# Tuning a nanobody against ribosomal protein mL49

The target was the large ribosomal subunit protein mL49 from Tuber.

Target sequence: MLPTTNCYIVQRKIEPLPYFVHRTENNNFPVYQEYKAGGNKLQTRIRRVEGNLQFLRDQIESALRMEKGQVKISSLAGHVIVKGRRRDEIVRFLSDLGF

Starting nanobody, numbered sequentially rather than by an antibody scheme: QVQLVESGGGPVEAGGSLRLSCAASGRTSEPDTWAWFRQAPGKEREFLSVLIVKYDSASIADSVKGRFTMSRDPAKITVYLQMNGLKPEDTAVYYCAAYLRYSPYGGSPRRLFFDWGQGTQVTVSS

Co-folded model of the target and the binder:
Amino acid sequence: MLPTTNCYIVQRKIEPLPYFVHRTENNNFPVYQEYKAGGNKLQTRIRRVEGNLQFLRDQIESALRMEKGQVKISSLAGHVIVKGRRRDEIVRFLSDLGF
Amino acid sequence: QVQLVESGGGPVEAGGSLRLSCAASGRTSEPDTWAWFRQAPGKEREFLSVLIVKYDSASIADSVKGRFTMSRDPAKITVYLQMNGLKPEDTAVYYCAAYLRYSPYGGSPRRLFFDWGQGTQVTVSS
């Protein structure tokens, strides 16, 4: 049984988050591990983010206990960039949120 | 069967404080996510805050950051919105929302929402 007992209640959708992360055409999370020149600047990029990227940045910093400034935004590209090798953590986080 | 019951609203003077509550009656465990919204007459619904239970992490919209905070009581299956420094523009009906995410890893993204209640009216006088 669905958590609600009335089917039409699912259509009374409340947007719980002010952003959305769109999966790729292959139904994968758009989260990529990147290596900068020299191999010492590891970062994790979340692509296909629509809406309030600042909110997602702040959410990740809070949920993953990261220091301020360790998550950055590329507003024109719709990307959120997380310092470090964090792909698995980010994928898990997005999955836990129901993306 | 499951109902969200908002309470704690009312009239308050500018600069004052209120604490709103939302209880999920009929449940034995917390939902995965709690959220607060508000809607003023003639305006679109405004997102205020979200709390992700697994991460014990609350995030607040910029428009009310620093004035509103969110907390929960897992034993009572209840979430709170503490509102300080209230202004007349905070006058609105406040709604809570909750959802349960039921997903295997890599499965279909689905969000199942509980029907929210009537809300609780907050009226801030100048």

All structures and mutation effects here came from computer predictions, not from measurements.

## CDR3 and the edge of CDR2

The first candidate was G107L, at a glycine in the binder's CDR3 that had no lasting contact with the target. Computed binding stayed about level. The nanobody shifted its position, but the leucine found no steady partner either, and it was not kept.

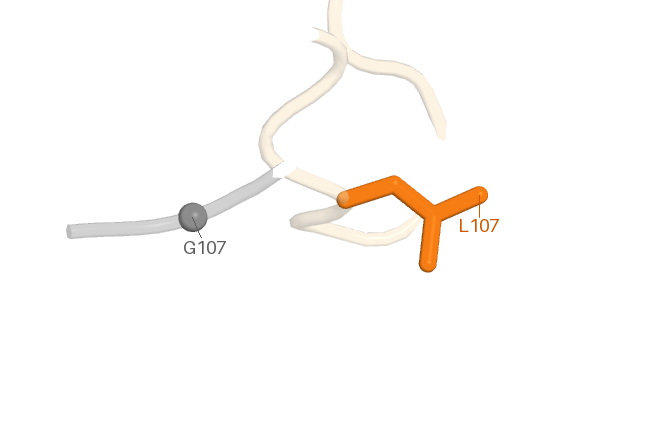
G107L, with the old residue in gray and the new in orange; target residues, blue in other close-ups, are too distant to appear. These views use one predicted model apiece and draw its polar contacts as dashes; the text counts only contacts that most of the models share.

Next came Y99L, replacing a CDR3 tyrosine that rested against target P16. This was expected neither to help nor to hurt. The leucine settled against target L97 in a shifted pose, perhaps trading one hydrophobic contact for another of similar worth. Tyrosine stayed.

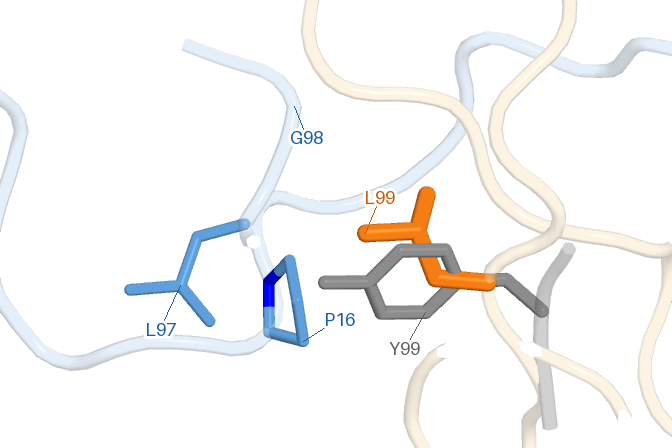
Y99L, with target P16, L97 and G98.

S57F+P109L changed two loops. In CDR2, S57 had hydrogen-bonded to target S62 and touched A63; in CDR3, P109 had grazed target R23 and G98. Computed binding went down, and the pair was dropped. The phenylalanine lay across target Q59, S62 and A63, while the leucine only brushed the surface. The hydrogen bond to target S62 was gone, as was one between binder Y55 and target R65. Those losses may have mattered, but neither mutation could be blamed alone.

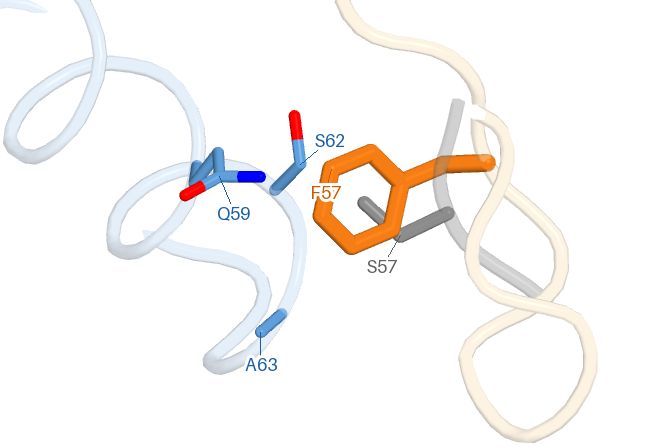
S57F, with target Q59, S62 and A63.

D115N removed the charge from a CDR3 aspartate lying against target I9. Expected affinity hardly moved. The asparagine held no steady contact, suggesting that touching I9 was worth little, and the starting design remained the best so far.

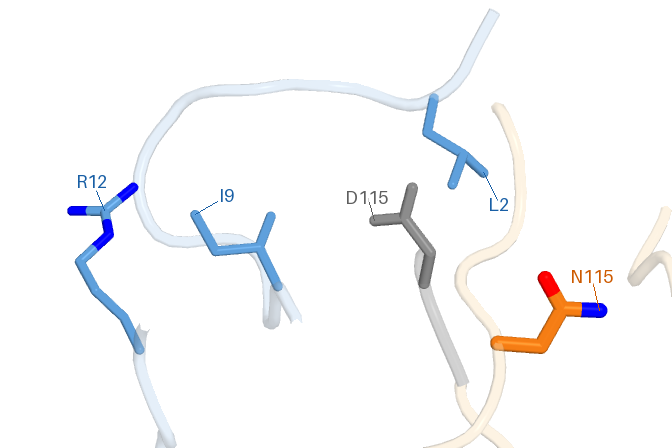
D115N, with target L2, I9 and R12.

## The target helix around D96, and the CDR3 flank

K54R altered a CDR2 lysine that formed a salt bridge with target D96, close to the like charge of target R92. The mutation was expected to enhance affinity, and this became the best design so far. Arginine kept the bridge and also leaned against R92, as flat guanidinium groups can despite their charge. The pose shifted, bringing binder I52 against target D96 and letting binder T33 hydrogen-bond to its backbone, while binder Y55 let go of it. The gain probably reflected this rearranged grip on the helix.

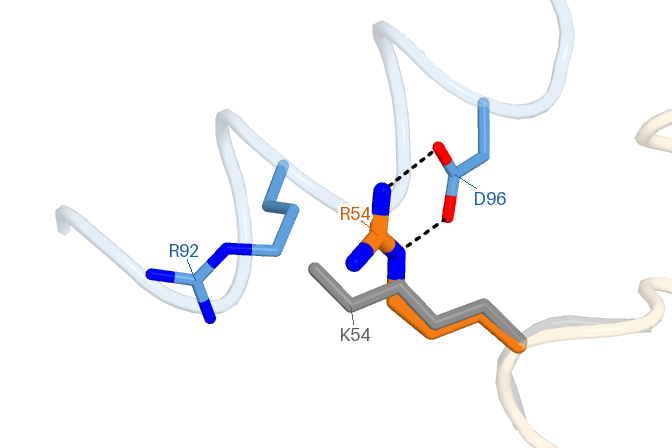
K54R, with target R92 and D96.

On that background, S108G removed a CDR3 side chain with no regular target partner. Computed binding was essentially unchanged. Although the pose moved, glycine made no lasting contact either, and serine was retained.

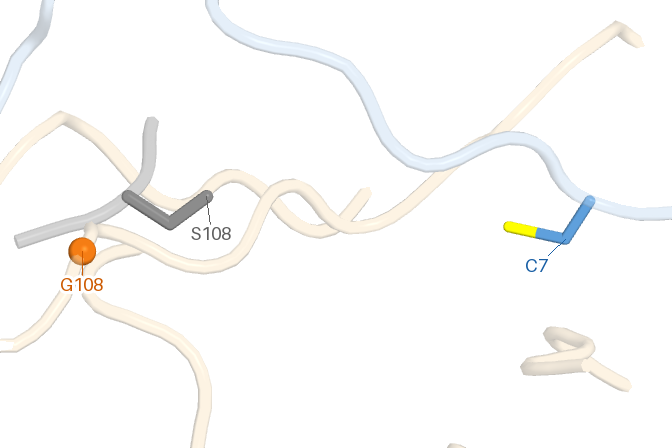
S108G, with target C7.

R110Y replaced a CDR3 arginine that just brushed target V10. It was expected to make little difference. The nanobody shifted and the ring found nothing to settle on, which may explain why an aromatic group added nothing. Arginine stayed.

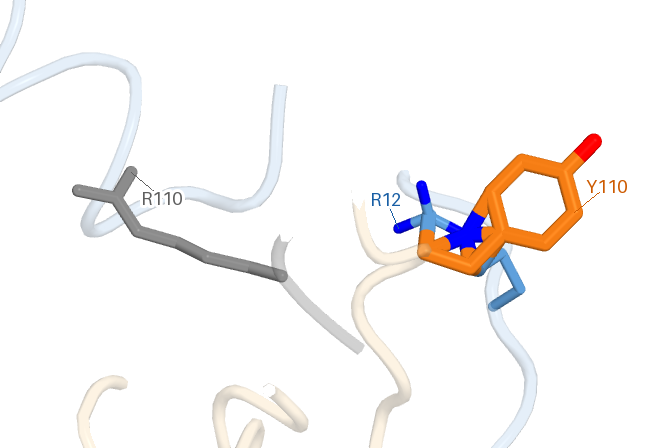
R110Y, with target R12.

## CDR2 between the helices, and CDR3 position 114

Y55N shortened a CDR2 tyrosine that nestled against target A63, L64 and F93 and made backbone-involving hydrogen bonds with R65 and F93. Computed binding fell sharply, and the mutation was discarded. In the altered pose, asparagine reached only target A63. A small polar side chain apparently could not span the two helices as the ring had.

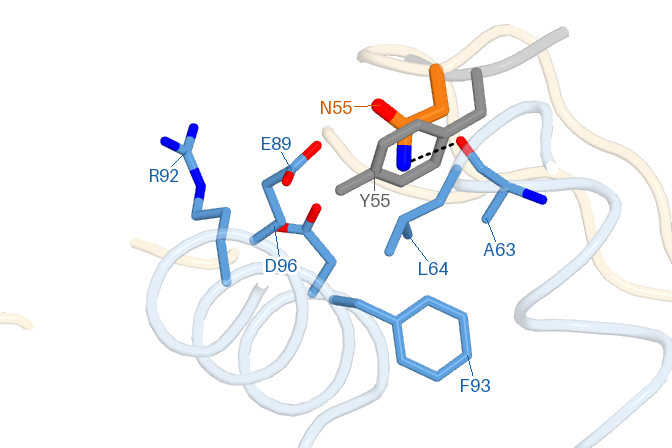
Y55N, with target A63, L64, E89, R92, F93 and D96.

S59K+F114M changed a CDR2 serine resting on target F55 and a CDR3 phenylalanine that skimmed target R12. Together they were expected to hurt badly, and neither was kept. No reliable bound arrangement emerged, so there were no new contacts to read. A long, charged lysine may have fitted poorly beside target F55, but it was never tried alone.

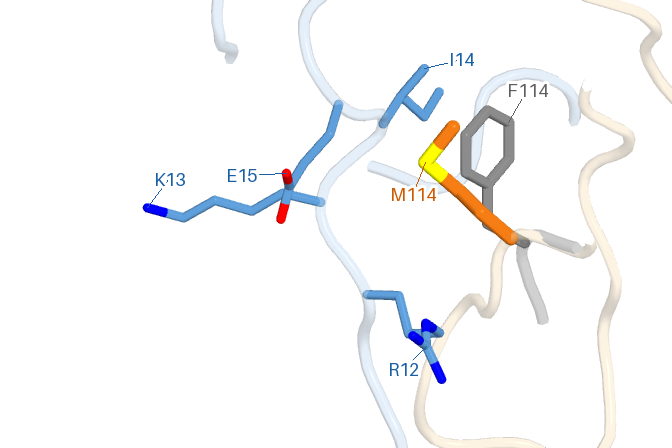
F114M overlaid on the earlier pose, with target R12, K13, I14 and E15.

I52V took a single carbon from a CDR2 isoleucine that pressed against target F93, D96 and L97. This was expected to reduce affinity greatly, so isoleucine stayed. Valine only grazed target Q59 and F93, and as the pose shifted, binder Y55 lost its contact with target L64 and its hydrogen bond to F93. The isoleucine's full reach seemed to help seat the surrounding loop.

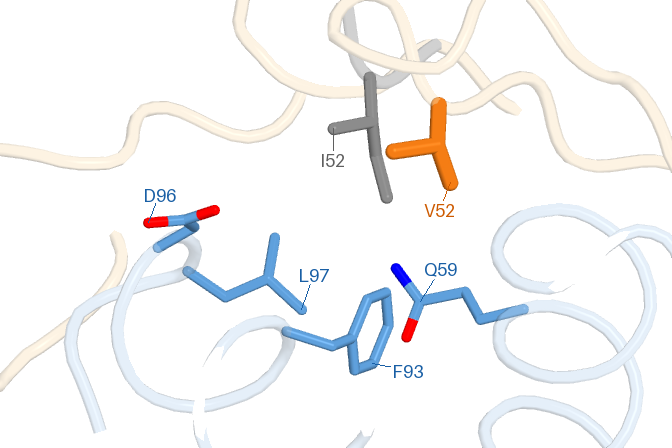
I52V, with target Q59, F93, D96 and L97.

F114K returned to the CDR3 phenylalanine and its glancing contact with target R12. Computed binding went up, and the mutation joined K54R in the best design so far. The pose changed, but the lysine had no steady target partner, so the contacts did not explain the gain.

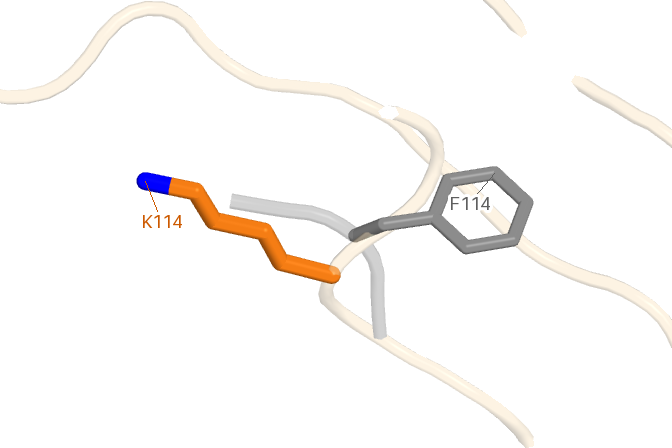
F114K, with no target residue near enough to be drawn.

I52R put a charge in place of the CDR2 isoleucine, which still sat against target F93, D96 and L97. Expected affinity dropped steeply, and the candidate was set aside. The nanobody could no longer be placed with confidence. Taken with the valine result, this suggested a largely hydrophobic site that was particular about side-chain size and chemistry.

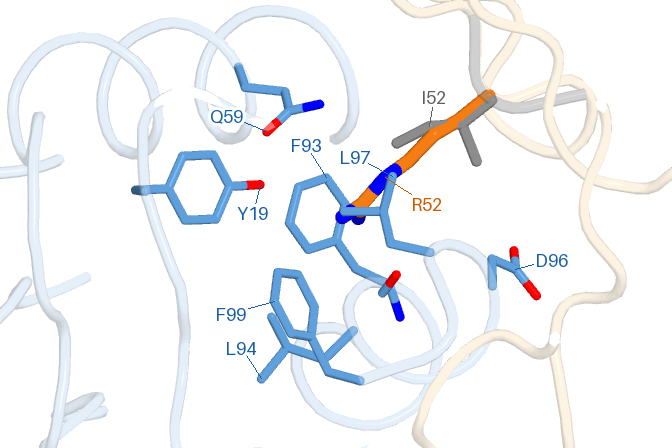
I52R overlaid on the earlier pose, with target residues including F93, D96 and L97.

## CDR1 and the serines of CDR2

D32S+T33S changed neighbors in CDR1. Binder D32 had sat near the like charge of target D96, whose backbone accepted a hydrogen bond from binder T33. The pair was expected to help and was carried forward into the best design so far. S33 preserved that bond, while S32 touched target D96 and added its own bond to the backbone. Replacing repulsion with a hydrogen bond was a plausible reason, though neither mutation was tested separately here.

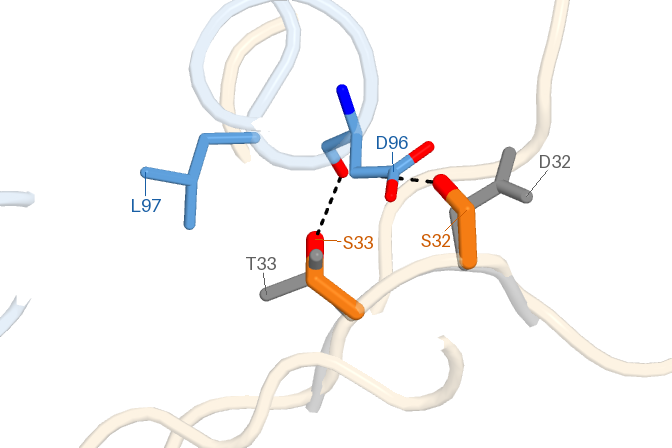
D32S+T33S, with target D96 and L97.

S57N revisited the CDR2 serine that hydrogen-bonded to target S62 and touched A63. Computed binding held steady. Asparagine kept both interactions and also rested against S62, so it seemed to do much the same job. Serine was retained.

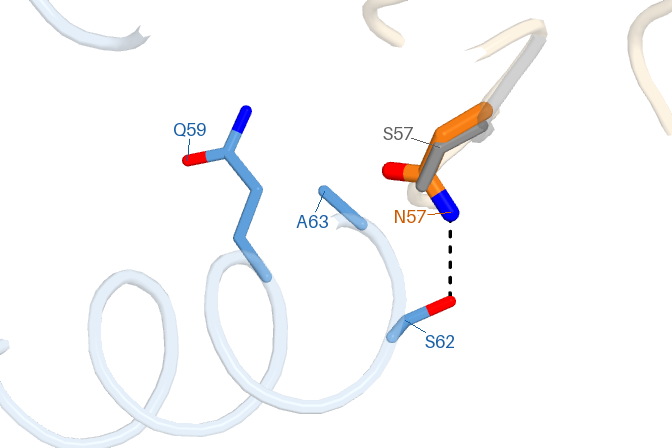
S57N, with target Q59, S62 and A63.

S32D+S59V restored aspartate where binder S32 bonded to the backbone of target D96, and replaced the CDR2 serine lying on target F55. The combination was expected to reduce affinity severely and was rejected. Valine contacted target F55, D58 and Q59 in a shifted pose. Binder D32 had no steady contact, S33 lost its hydrogen bond, and Y99 came away from target L97 and G98. Renewed repulsion, crowding by valine, or both could have been responsible.

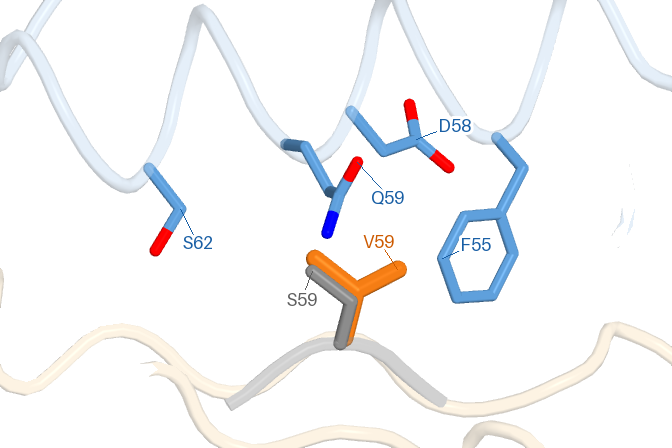
S59V, with target F55, D58, Q59 and S62.

## The binder's tyrosines along the target helices

Y55Q replaced the CDR2 tyrosine, which by now lay against target A63, L64 and F93 and hydrogen-bonded to the backbone of E89. Computed binding went far down, and tyrosine stayed. No dependable pose was found. Glutamine is longer than asparagine, but it presumably still lacked the broad surface this site favored.

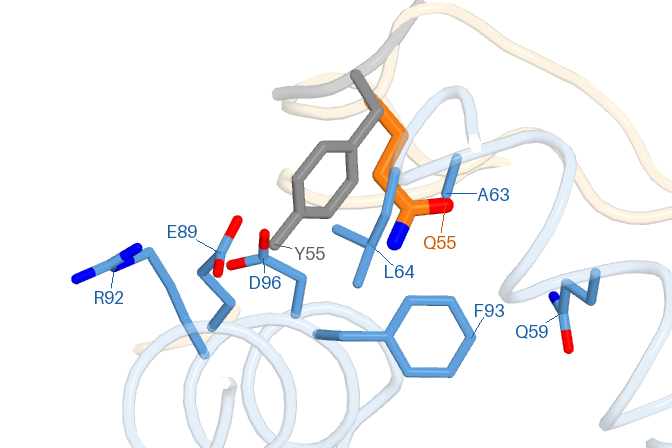
Y55Q overlaid on the earlier pose, with target residues including A63, L64, E89 and F93.

Y55K exchanged the same tyrosine, with the same contacts, for lysine. This was expected to hurt greatly and was not adopted. Again the complex had no trustworthy arrangement. A flexible, charged chain seemed no better than an amide at replacing a ring among hydrophobic neighbors.

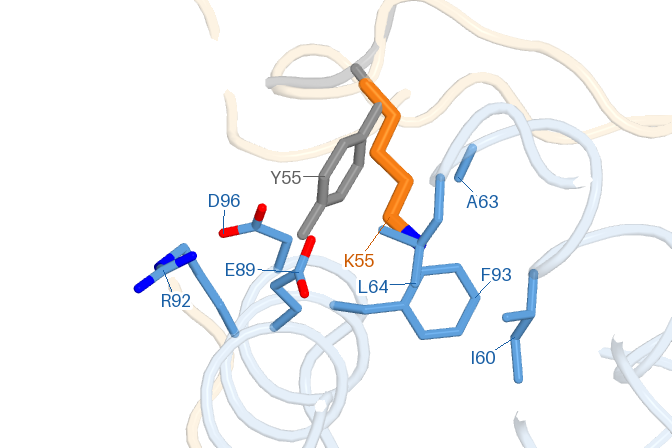
Y55K overlaid on the earlier pose, with target residues including A63, L64, E89 and F93.

Y99F removed the hydroxyl from the CDR3 tyrosine, which at this stage rested on target D96, L97 and G98. Expected affinity was about the same, so tyrosine was kept. Phenylalanine touched the same residues despite a shift in pose, suggesting that the hydroxyl contributed little.

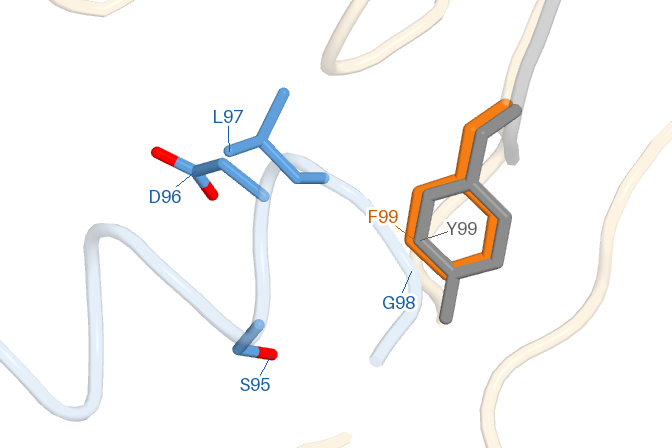
Y99F, with target S95, D96, L97 and G98.

## The whole interface

The best design overall carried D32S+T33S+K54R+F114K. Its computed binding was far above that of the starting nanobody, and its interface was predicted with confidence.

Final sequence: QVQLVESGGGPVEAGGSLRLSCAASGRTSEPSSWAWFRQAPGKEREFLSVLIVRYDSASIADSVKGRFTMSRDPAKITVYLQMNGLKPEDTAVYYCAAYLRYSPYGGSPRRLFKDWGQGTQVTVSS

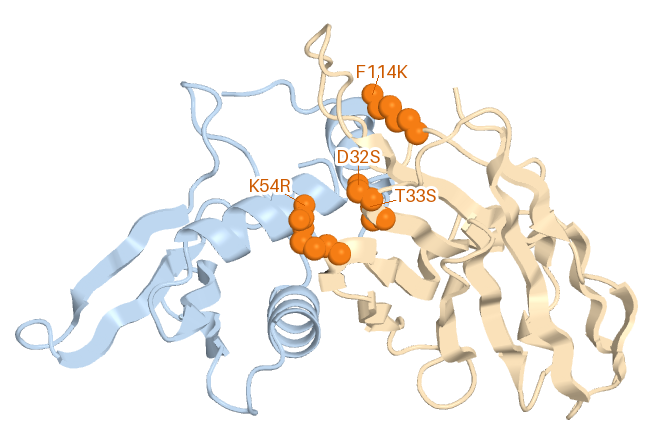
The final complex, with the target in pale blue, the binder in pale orange and the mutated side chains as orange spheres.

So what did this target want from a binder? Above all, the predictions favored two CDR2 anchors: isoleucine at 52, against target F93, D96 and L97, and tyrosine at 55, spanning target A63, L64 and F93. Around target D96, they favored arginine at binder position 54 and small, neutral hydrogen-bonding residues at 32 and 33, with binder R101 supplying another salt bridge.

Binder position 57 accepted either serine or asparagine beside target S62, and position 99 tolerated the hydrophobic replacements tried. Lysine was preferred to phenylalanine at 114, for unclear reasons. Binder F37, F47, V50, L112 and F113 covered a hydrophobic patch formed by target P16, L17, P18, F20, F55 and F99, although no mutation probed their importance.

The predictions argued against shortening or charging binder I52, and against replacing Y55 with an amide or lysine. More tentatively, since the evidence came from paired mutations, they favored keeping a small serine at binder position 59 and keeping negative charge away from target D96.